Reshaping a minibinder against a response regulator receiver domain

The target was a response regulator receiver domain-containing protein from Cytophagales, and the sequence used here may be just one domain of it. Receiver domains typically act as phosphorylation-controlled switches in bacterial signalling.

The target sequence: MNEANTVIYMADDDADDRYFMRLSLQHVYSSVTIVEAMDGPELLALLGNWSQTPKAQPIQVILLDMNMPKLNGLETLRALKANPLLRHIPAVILSTDAQPAQIAIAYQTGASQYLEKPVSYSGLDQIAQTIRSYYIANRID

The starting binder, a helical minibinder of 66 residues: GEPELWDRLEKVIQIAFGPDSTQEDWQAALAELERVRAEIVRQRGSAEIAKFAEKLATLMKDRVAQ

This is the structural model for those sequences.
Amino acid sequence: MNEANTVIYMADDDADDRYFMRLSLQHVYSSVTIVEAMDGPELLALLGNWSQTPKAQPIQVILLDMNMPKLNGLETLRALKANPLLRHIPAVILSTDAQPAQIAIAYQTGASQYLEKPVSYSGLDQIAQTIRSYYIANRID
Amino acid sequence: GEPELWDRLEKVIQIAFGPDSTQEDWQAALAELERVRAEIVRQRGSAEIAKFAEKLATLMKDRVAQ
Repeated sequence: MNEANTVIYMADDDADDRYFMRLSLQHVYSSVTIVEAMDGPELLALLGNWSQTPKAQPIQVILLDMNMPKLNGLETLRALKANPLLRHIPAVILSTDAQPAQIAIAYQTGASQYLEKPVSYSGLDQIAQTIRSYYIANRID
Repeated sequence: GEPELWDRLEKVIQIAFGPDSTQEDWQAALAELERVRAEIVRQRGSAEIAKFAEKLATLMKDRVAQ
């Protein structure tokens, strides 16, 4: 049996980063559905459509890159948490910035986790395992 | 040409993210990646393929036997 109803949303303006994250997530959880957005406004539009769709499949987690054009990750997160229909969805910030002040702001804004964006296979795998373990129903077996 | 180089990169990726990848497979994939990267330079490949190959190389550098 599989987790056919597992849906993840991901926003990142770097197509290569989206590609490798998708591959890594699919490697650890082959039946995941990943809806991708190139920036904050696109993500918010997709989620708006989702929230207006009767019987839409639940979203397990939103992966949100910090550095995006138009609306950065924090601005996008703020919009997500201000929306009563979306605020319940866990949001994980991925960032190359490990400054404590930035991390603190992300959690204050409502991030469920702040993870350093991977630059290696082992880091990418660890992120994917973390997402599977904490946000996908499959962790029970 | 560049389509063949993309095909070679795809094969490297299939080995790196494959379920049955061994350390021997990983090392062969790294060697092939370096050959493809050299060929991208020789053929003056697009910025797109060069950026992708560099990111793939960076991802693969730290893997120890899985």

The site lay mostly on the target's helices. One stretch offered the acidic D14, D16 and D17, followed by Y19, F20, L23, S24 and H27. A second ran from the loop residues V119 and S120 into the helical Y121, S122 and L124.

Every structure and outcome here came from computational prediction, and none was tested by experiment. Each step made one or more substitutions in the baseline, meaning the best design up to that point, and was compared with it.

The first step was W to R at position 26, in the binder's second helix, where the tryptophan rested against the target's Y121. Carrying this substitution, the binder was predicted to interact far more weakly than the baseline. It had no reliable placement on the target, and the change was dropped. Replacing a broad aromatic ring with a flexible, charged chain may have disturbed the contact with Y121, the binder's own packing, or both.

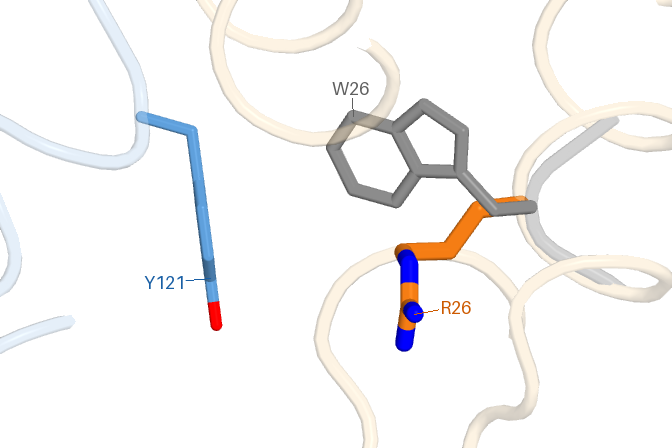
W to R at position 26, overlaid on the baseline pose near Y121, with the old side chain in gray, the new one in orange and the target in blue. Dashes in these pictures mark polar contacts in a single prediction; the discussion ignores those that don't recur across predictions.

Step two combined I to L at position 13 with L to M at position 56. I13, in the first helix, touched the target's Y19, and L56, in the third, touched its F20. Given this pair, the binder was expected to bind much worse. No dependable pose emerged, and neither substitution was kept. Both preserved hydrophobic character, which suggests that shape mattered at one or both positions, though the blame could not be divided.

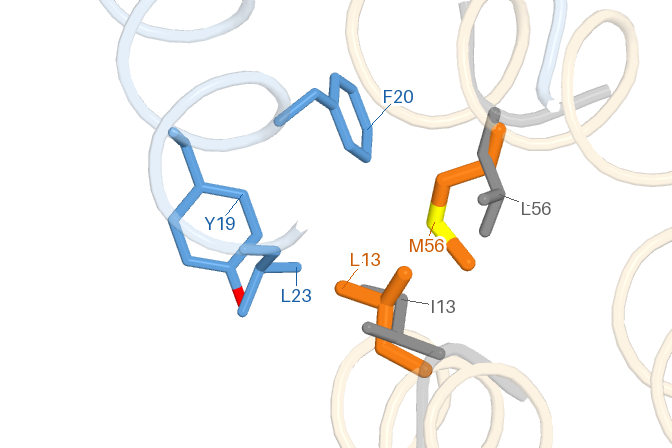
I to L at position 13 and L to M at position 56, with the target's Y19, F20 and L23.

Step three made D to A at position 7 and L to V at position 33, in the first and second helices. Neither original residue had a lasting contact with the target. The predicted effect on binding was favorable, and this design became the baseline. The new residues made no steady contact either, so the interface does not explain the gain. An effect on the binder's own fold is possible, but neither substitution was tried alone.

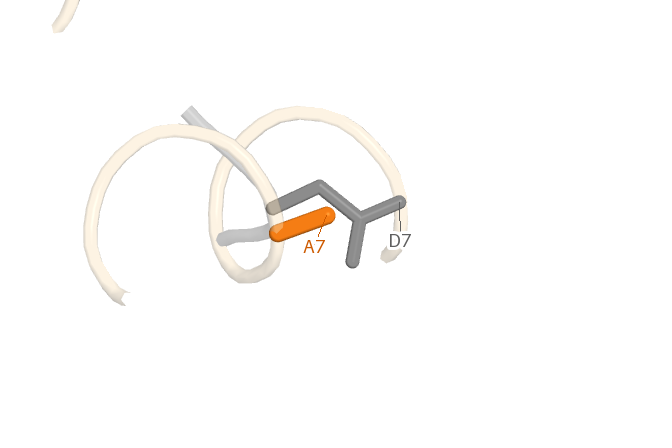
D to A at position 7, with no target residue near enough to be drawn.

Step four was R to N at position 63, near the end of the third helix, where the arginine lay against the target's Y121. Predicted binding went sharply down, and R63 stayed. The variant could not be placed with confidence. Arginine can lay its long chain and flat charged tip along an aromatic ring, and asparagine was probably too short to do the same.

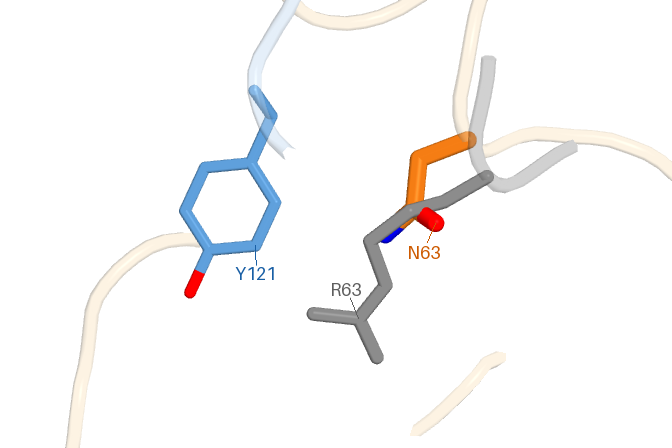
R to N at position 63, beside the target's Y121.

Step five paired K to H at position 55 with L to M at position 59, both in the third helix. K55 formed salt bridges with the target's D14 and D17 and leaned on D16 and F20. L59 sat against the target's F20, S120 and L124, with a hydrogen bond between its backbone and that of Y121. The modelled interaction was far weaker than the baseline's, with no trustworthy pose, and the pair was discarded. Histidine is shorter than lysine and mostly uncharged at neutral pH, so it plausibly served the acidic patch poorly, although the methionine may have contributed too.

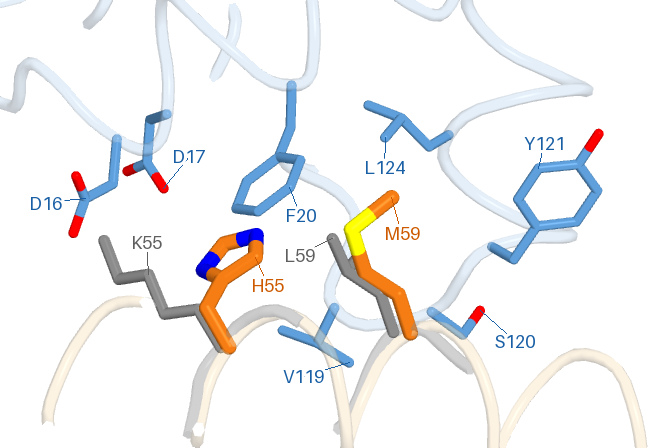
K to H at position 55 and L to M at position 59, overlaid on the baseline pose near the target's D16, D17, F20, S120, Y121 and L124.

Step six was F to L at position 52, a third-helix residue whose ring met the target's D16, Y19 and F20. With leucine there, the binder was expected to bind worse, so the phenylalanine remained. L52 still reached D16 and F20 but no longer Y19, and the binder's K55 stopped packing against the target's D16. The smaller side chain probably covered this aromatic surface less fully.

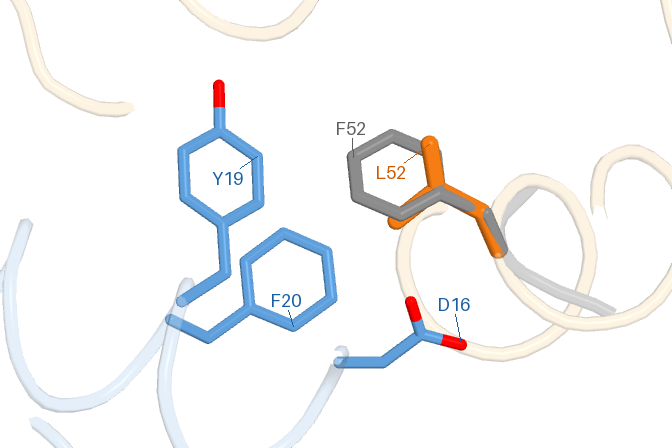
F to L at position 52, with the target's D16, Y19 and F20.

Step seven joined F to Y at position 17 with F to A at position 52. In the baseline, F17 of the first helix nestled among the target's F20, L23, Y121 and L124 and had a backbone hydrogen bond to H27, while F52 covered D16, Y19 and F20. The predicted effect was strongly unfavorable. No convincing complex formed, and both phenylalanines were retained. Alanine removed even more of the side chain than leucine had, which could be explanation enough. The tyrosine's hydroxyl may also have suited its greasy surroundings poorly, but it was not tested separately.

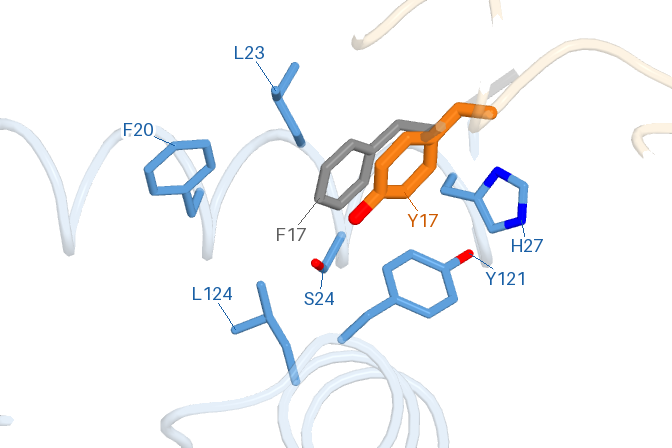
F to Y at position 17, overlaid on the baseline pose among the target's F20, L23, S24, H27, Y121 and L124.

Step eight made K to L at position 55 and R to H at position 63, replacing the lysine that paired with the target's D14 and D17 and the arginine that lay on its Y121. Predicted binding fell steeply. The pose was unreliable, and the baseline stood. Leucine cannot form salt bridges and histidine lacks arginine's reach, so either could have been responsible.

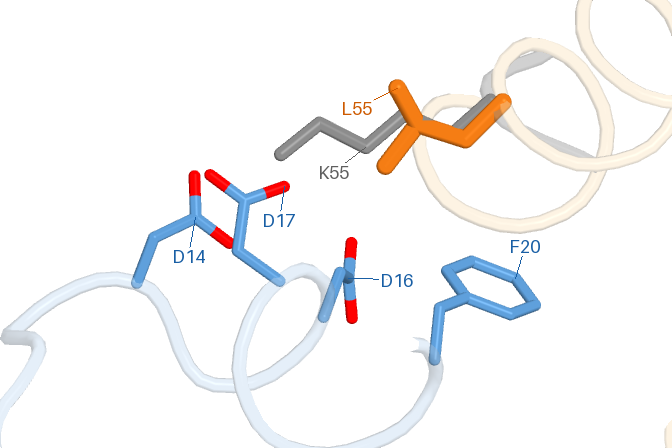
K to L at position 55, overlaid on the baseline pose near the target's D14, D16, D17 and F20.

Step nine combined L to E at position 59 with R to Q at position 63. The leucine had touched the target's F20, S120 and L124, and the arginine its Y121. Carrying both substitutions, the binder had a far weaker predicted interaction and no well-defined position on the target, so neither went forward. Burying a glutamate against F20 and L124 would likely be costly, and glutamine lacks arginine's charge and some of its length. Their separate effects remained unknown.

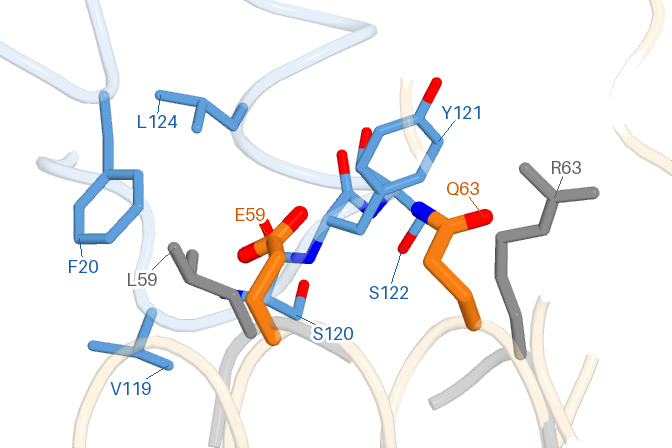
L to E at position 59 and R to Q at position 63, overlaid on the baseline pose near the target's F20, S120, Y121 and L124.

Step ten tried L to M at position 59 alone, in the spot bordered by the target's F20, S120 and L124. This binder was expected to bind worse, and leucine was kept. M59 touched the same residues and preserved the backbone hydrogen bond to Y121, so the contacts give no clear reason, though methionine's flexibility may have been a cost. The milder loss here suggests that the histidine at position 55 added to the damage in step five.

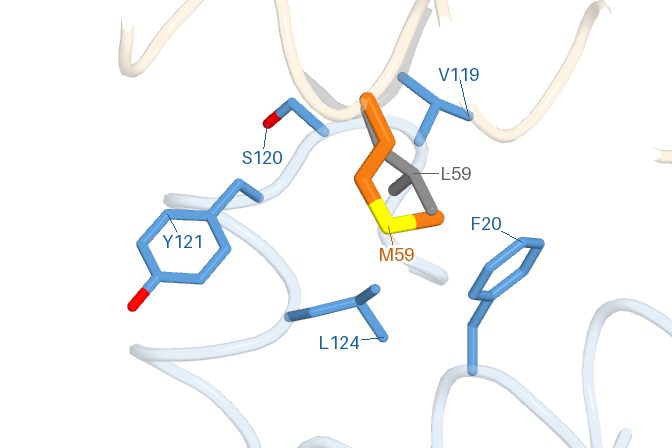
L to M at position 59, with the target's F20, V119, S120, Y121 and L124.

Step eleven was G to L at position 18, in the loop after the binder's first helix, where the glycine only grazed the target's H27. The computed effect on binding was unfavorable, and the substitution was set aside. Leucine also did no more than brush H27. Glycine allows backbone angles that other residues resist, and the turn may have depended on that freedom.

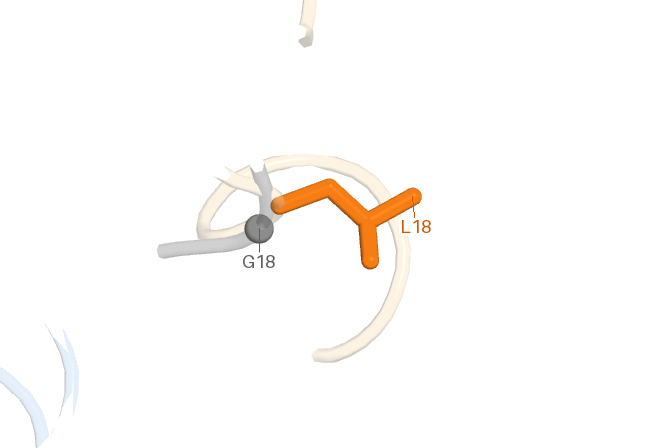
G to L at position 18, with no target residue close enough to appear.

Step twelve was L to Q at position 56, where the leucine pressed against the target's F20. Predicted binding dropped a long way, and L56 stayed. The variant found no credible pose. A polar amide was probably a poor partner for the phenyl ring, and the result fit the idea, left open in step two, that this position was particular about its side chain.

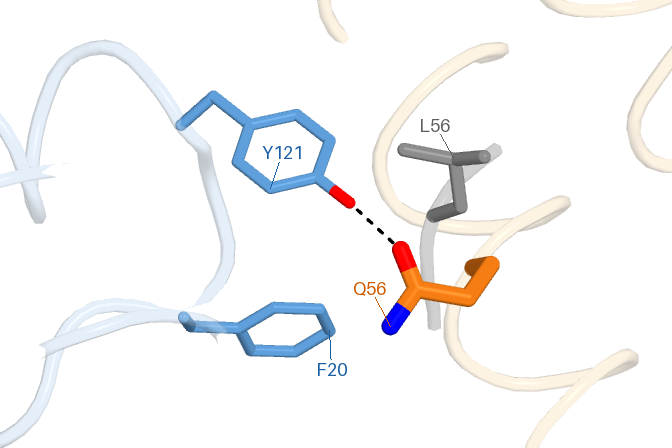
L to Q at position 56, with the target's F20 and Y121.

Step thirteen was A to L at position 16, in the binder's first helix, where the alanine made only glancing contact with the target's Y121. The modelled interaction was far stronger than the baseline's, and the substitution was carried forward. L16 now packed against Y121, and its surroundings shifted. The binder's F17 gained packing with the target's H27, and the binder's D62 both packed on Y121 and hydrogen bonded to its backbone. Meanwhile the binder's W26 lost touch with Y121, and L59 lost its backbone hydrogen bond to it. The leucine probably filled space beside the ring that alanine had left empty, and that seems to have outweighed the losses.

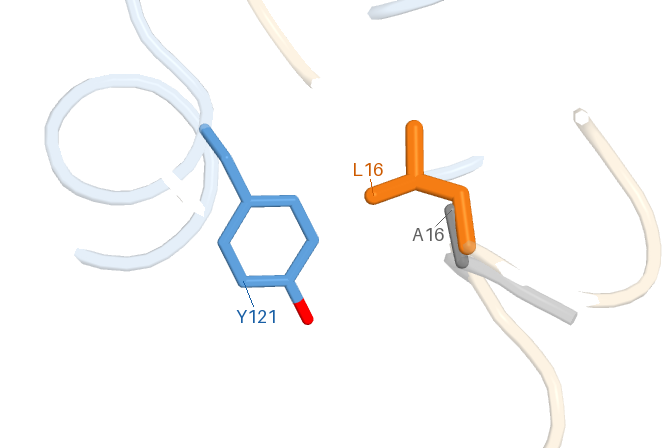
A to L at position 16, beside the target's Y121.

Step fourteen was I to V at position 13, where the isoleucine touched the target's Y19. Given valine, the binder was expected to bind better, and this became the new baseline. V13 still touched Y19, so the contacts do not account for the gain. Valine keeps isoleucine's branching near the backbone with one carbon fewer, and it may simply have fit more easily.

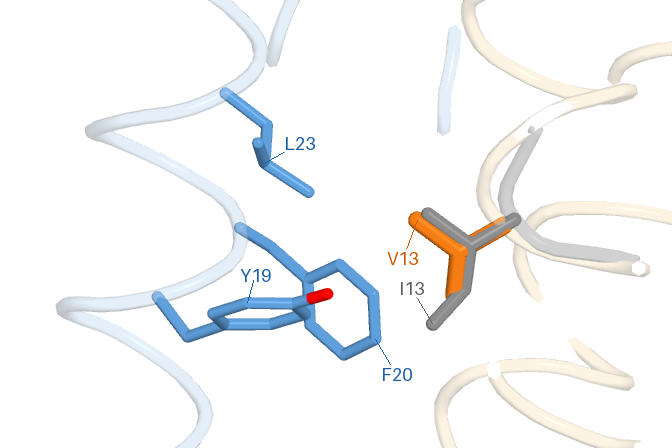
I to V at position 13, with the target's Y19, F20 and L23.

Step fifteen was D to L at position 62, in the third helix. The aspartate lay against the target's S120 and Y121 and hydrogen bonded to the backbone of Y121 and S122 and to the S122 side chain. The predicted effect was heavily unfavorable, and D62 was retained. L62 touched only the target's P118. Elsewhere, the binder's K51 lost its salt bridge to the target's D16, and L59 came away from L124. The aspartate probably capped the start of the target's helix by accepting hydrogen bonds from exposed backbone amides, which a leucine side chain cannot do.

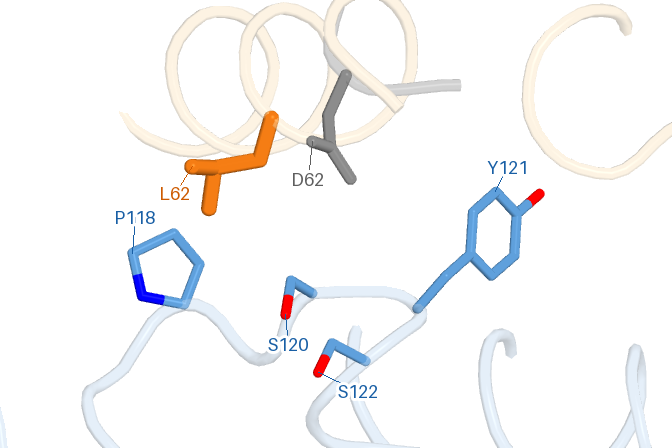
D to L at position 62, with the target's P118, S120, Y121 and S122.

Step sixteen returned to F to L at position 52, now in the baseline containing V13 and L16, where the ring still met the target's D16, Y19 and F20. Predicted binding was down again, and the phenylalanine stayed. This time L52 kept all those partners, so the lost Y19 contact in step six was unlikely to be the whole story. A flat ring probably matched this surface better than a branched chain did.

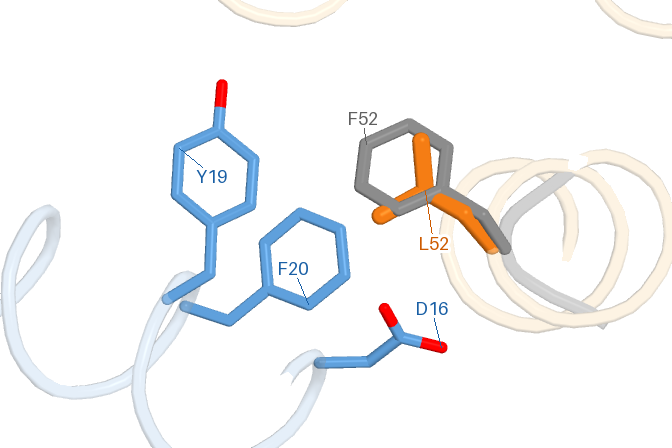
F to L at position 52 in the later baseline, with the target's D16, Y19 and F20.

The best design overall came from step fourteen and carried A7, V13, L16 and V33. It had a confidently modelled interface and was predicted to bind far better than the starting binder.

Its sequence: GEPELWARLEKVVQILFGPDSTQEDWQAALAEVERVRAEIVRQRGSAEIAKFAEKLATLMKDRVAQ

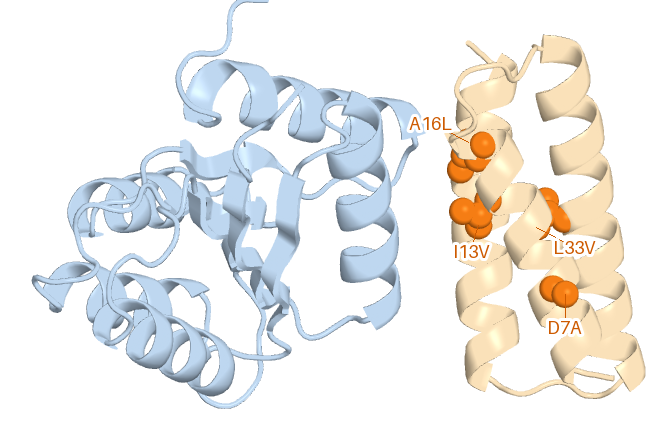
The final complex, with the target in pale blue, the binder in pale orange and the side chains that differ from the start as orange spheres.

Taken together, the predictions favored a well-fitted hydrophobic center with charged and polar anchors around it. On the binder, that meant a small branched valine at position 13 against the target's Y19, leucine at 16 against Y121, an aromatic ring at 52 over Y19 and F20, and leucines at 56 and 59 against F20. Around them, the binder's K51 and K55 paired with the target's acidic D14, D16 and D17, its D62 accepted hydrogen bonds from Y121 and S122, and its long R63 lay on Y121. The binder's F17 also spanned the target's L23, S24, H27 and Y121, although neither it nor K55 was changed alone, and K51 was never changed.

The predictions disfavored polar side chains in the hydrophobic center, a smaller residue at position 52, methionine at 59, a greasy replacement for D62 and a shorter one for R63. They also argued against arginine in place of W26 and leucine in place of the loop's G18. The largest predicted gain came from enlarging a small side chain that already pointed at the target's Y121.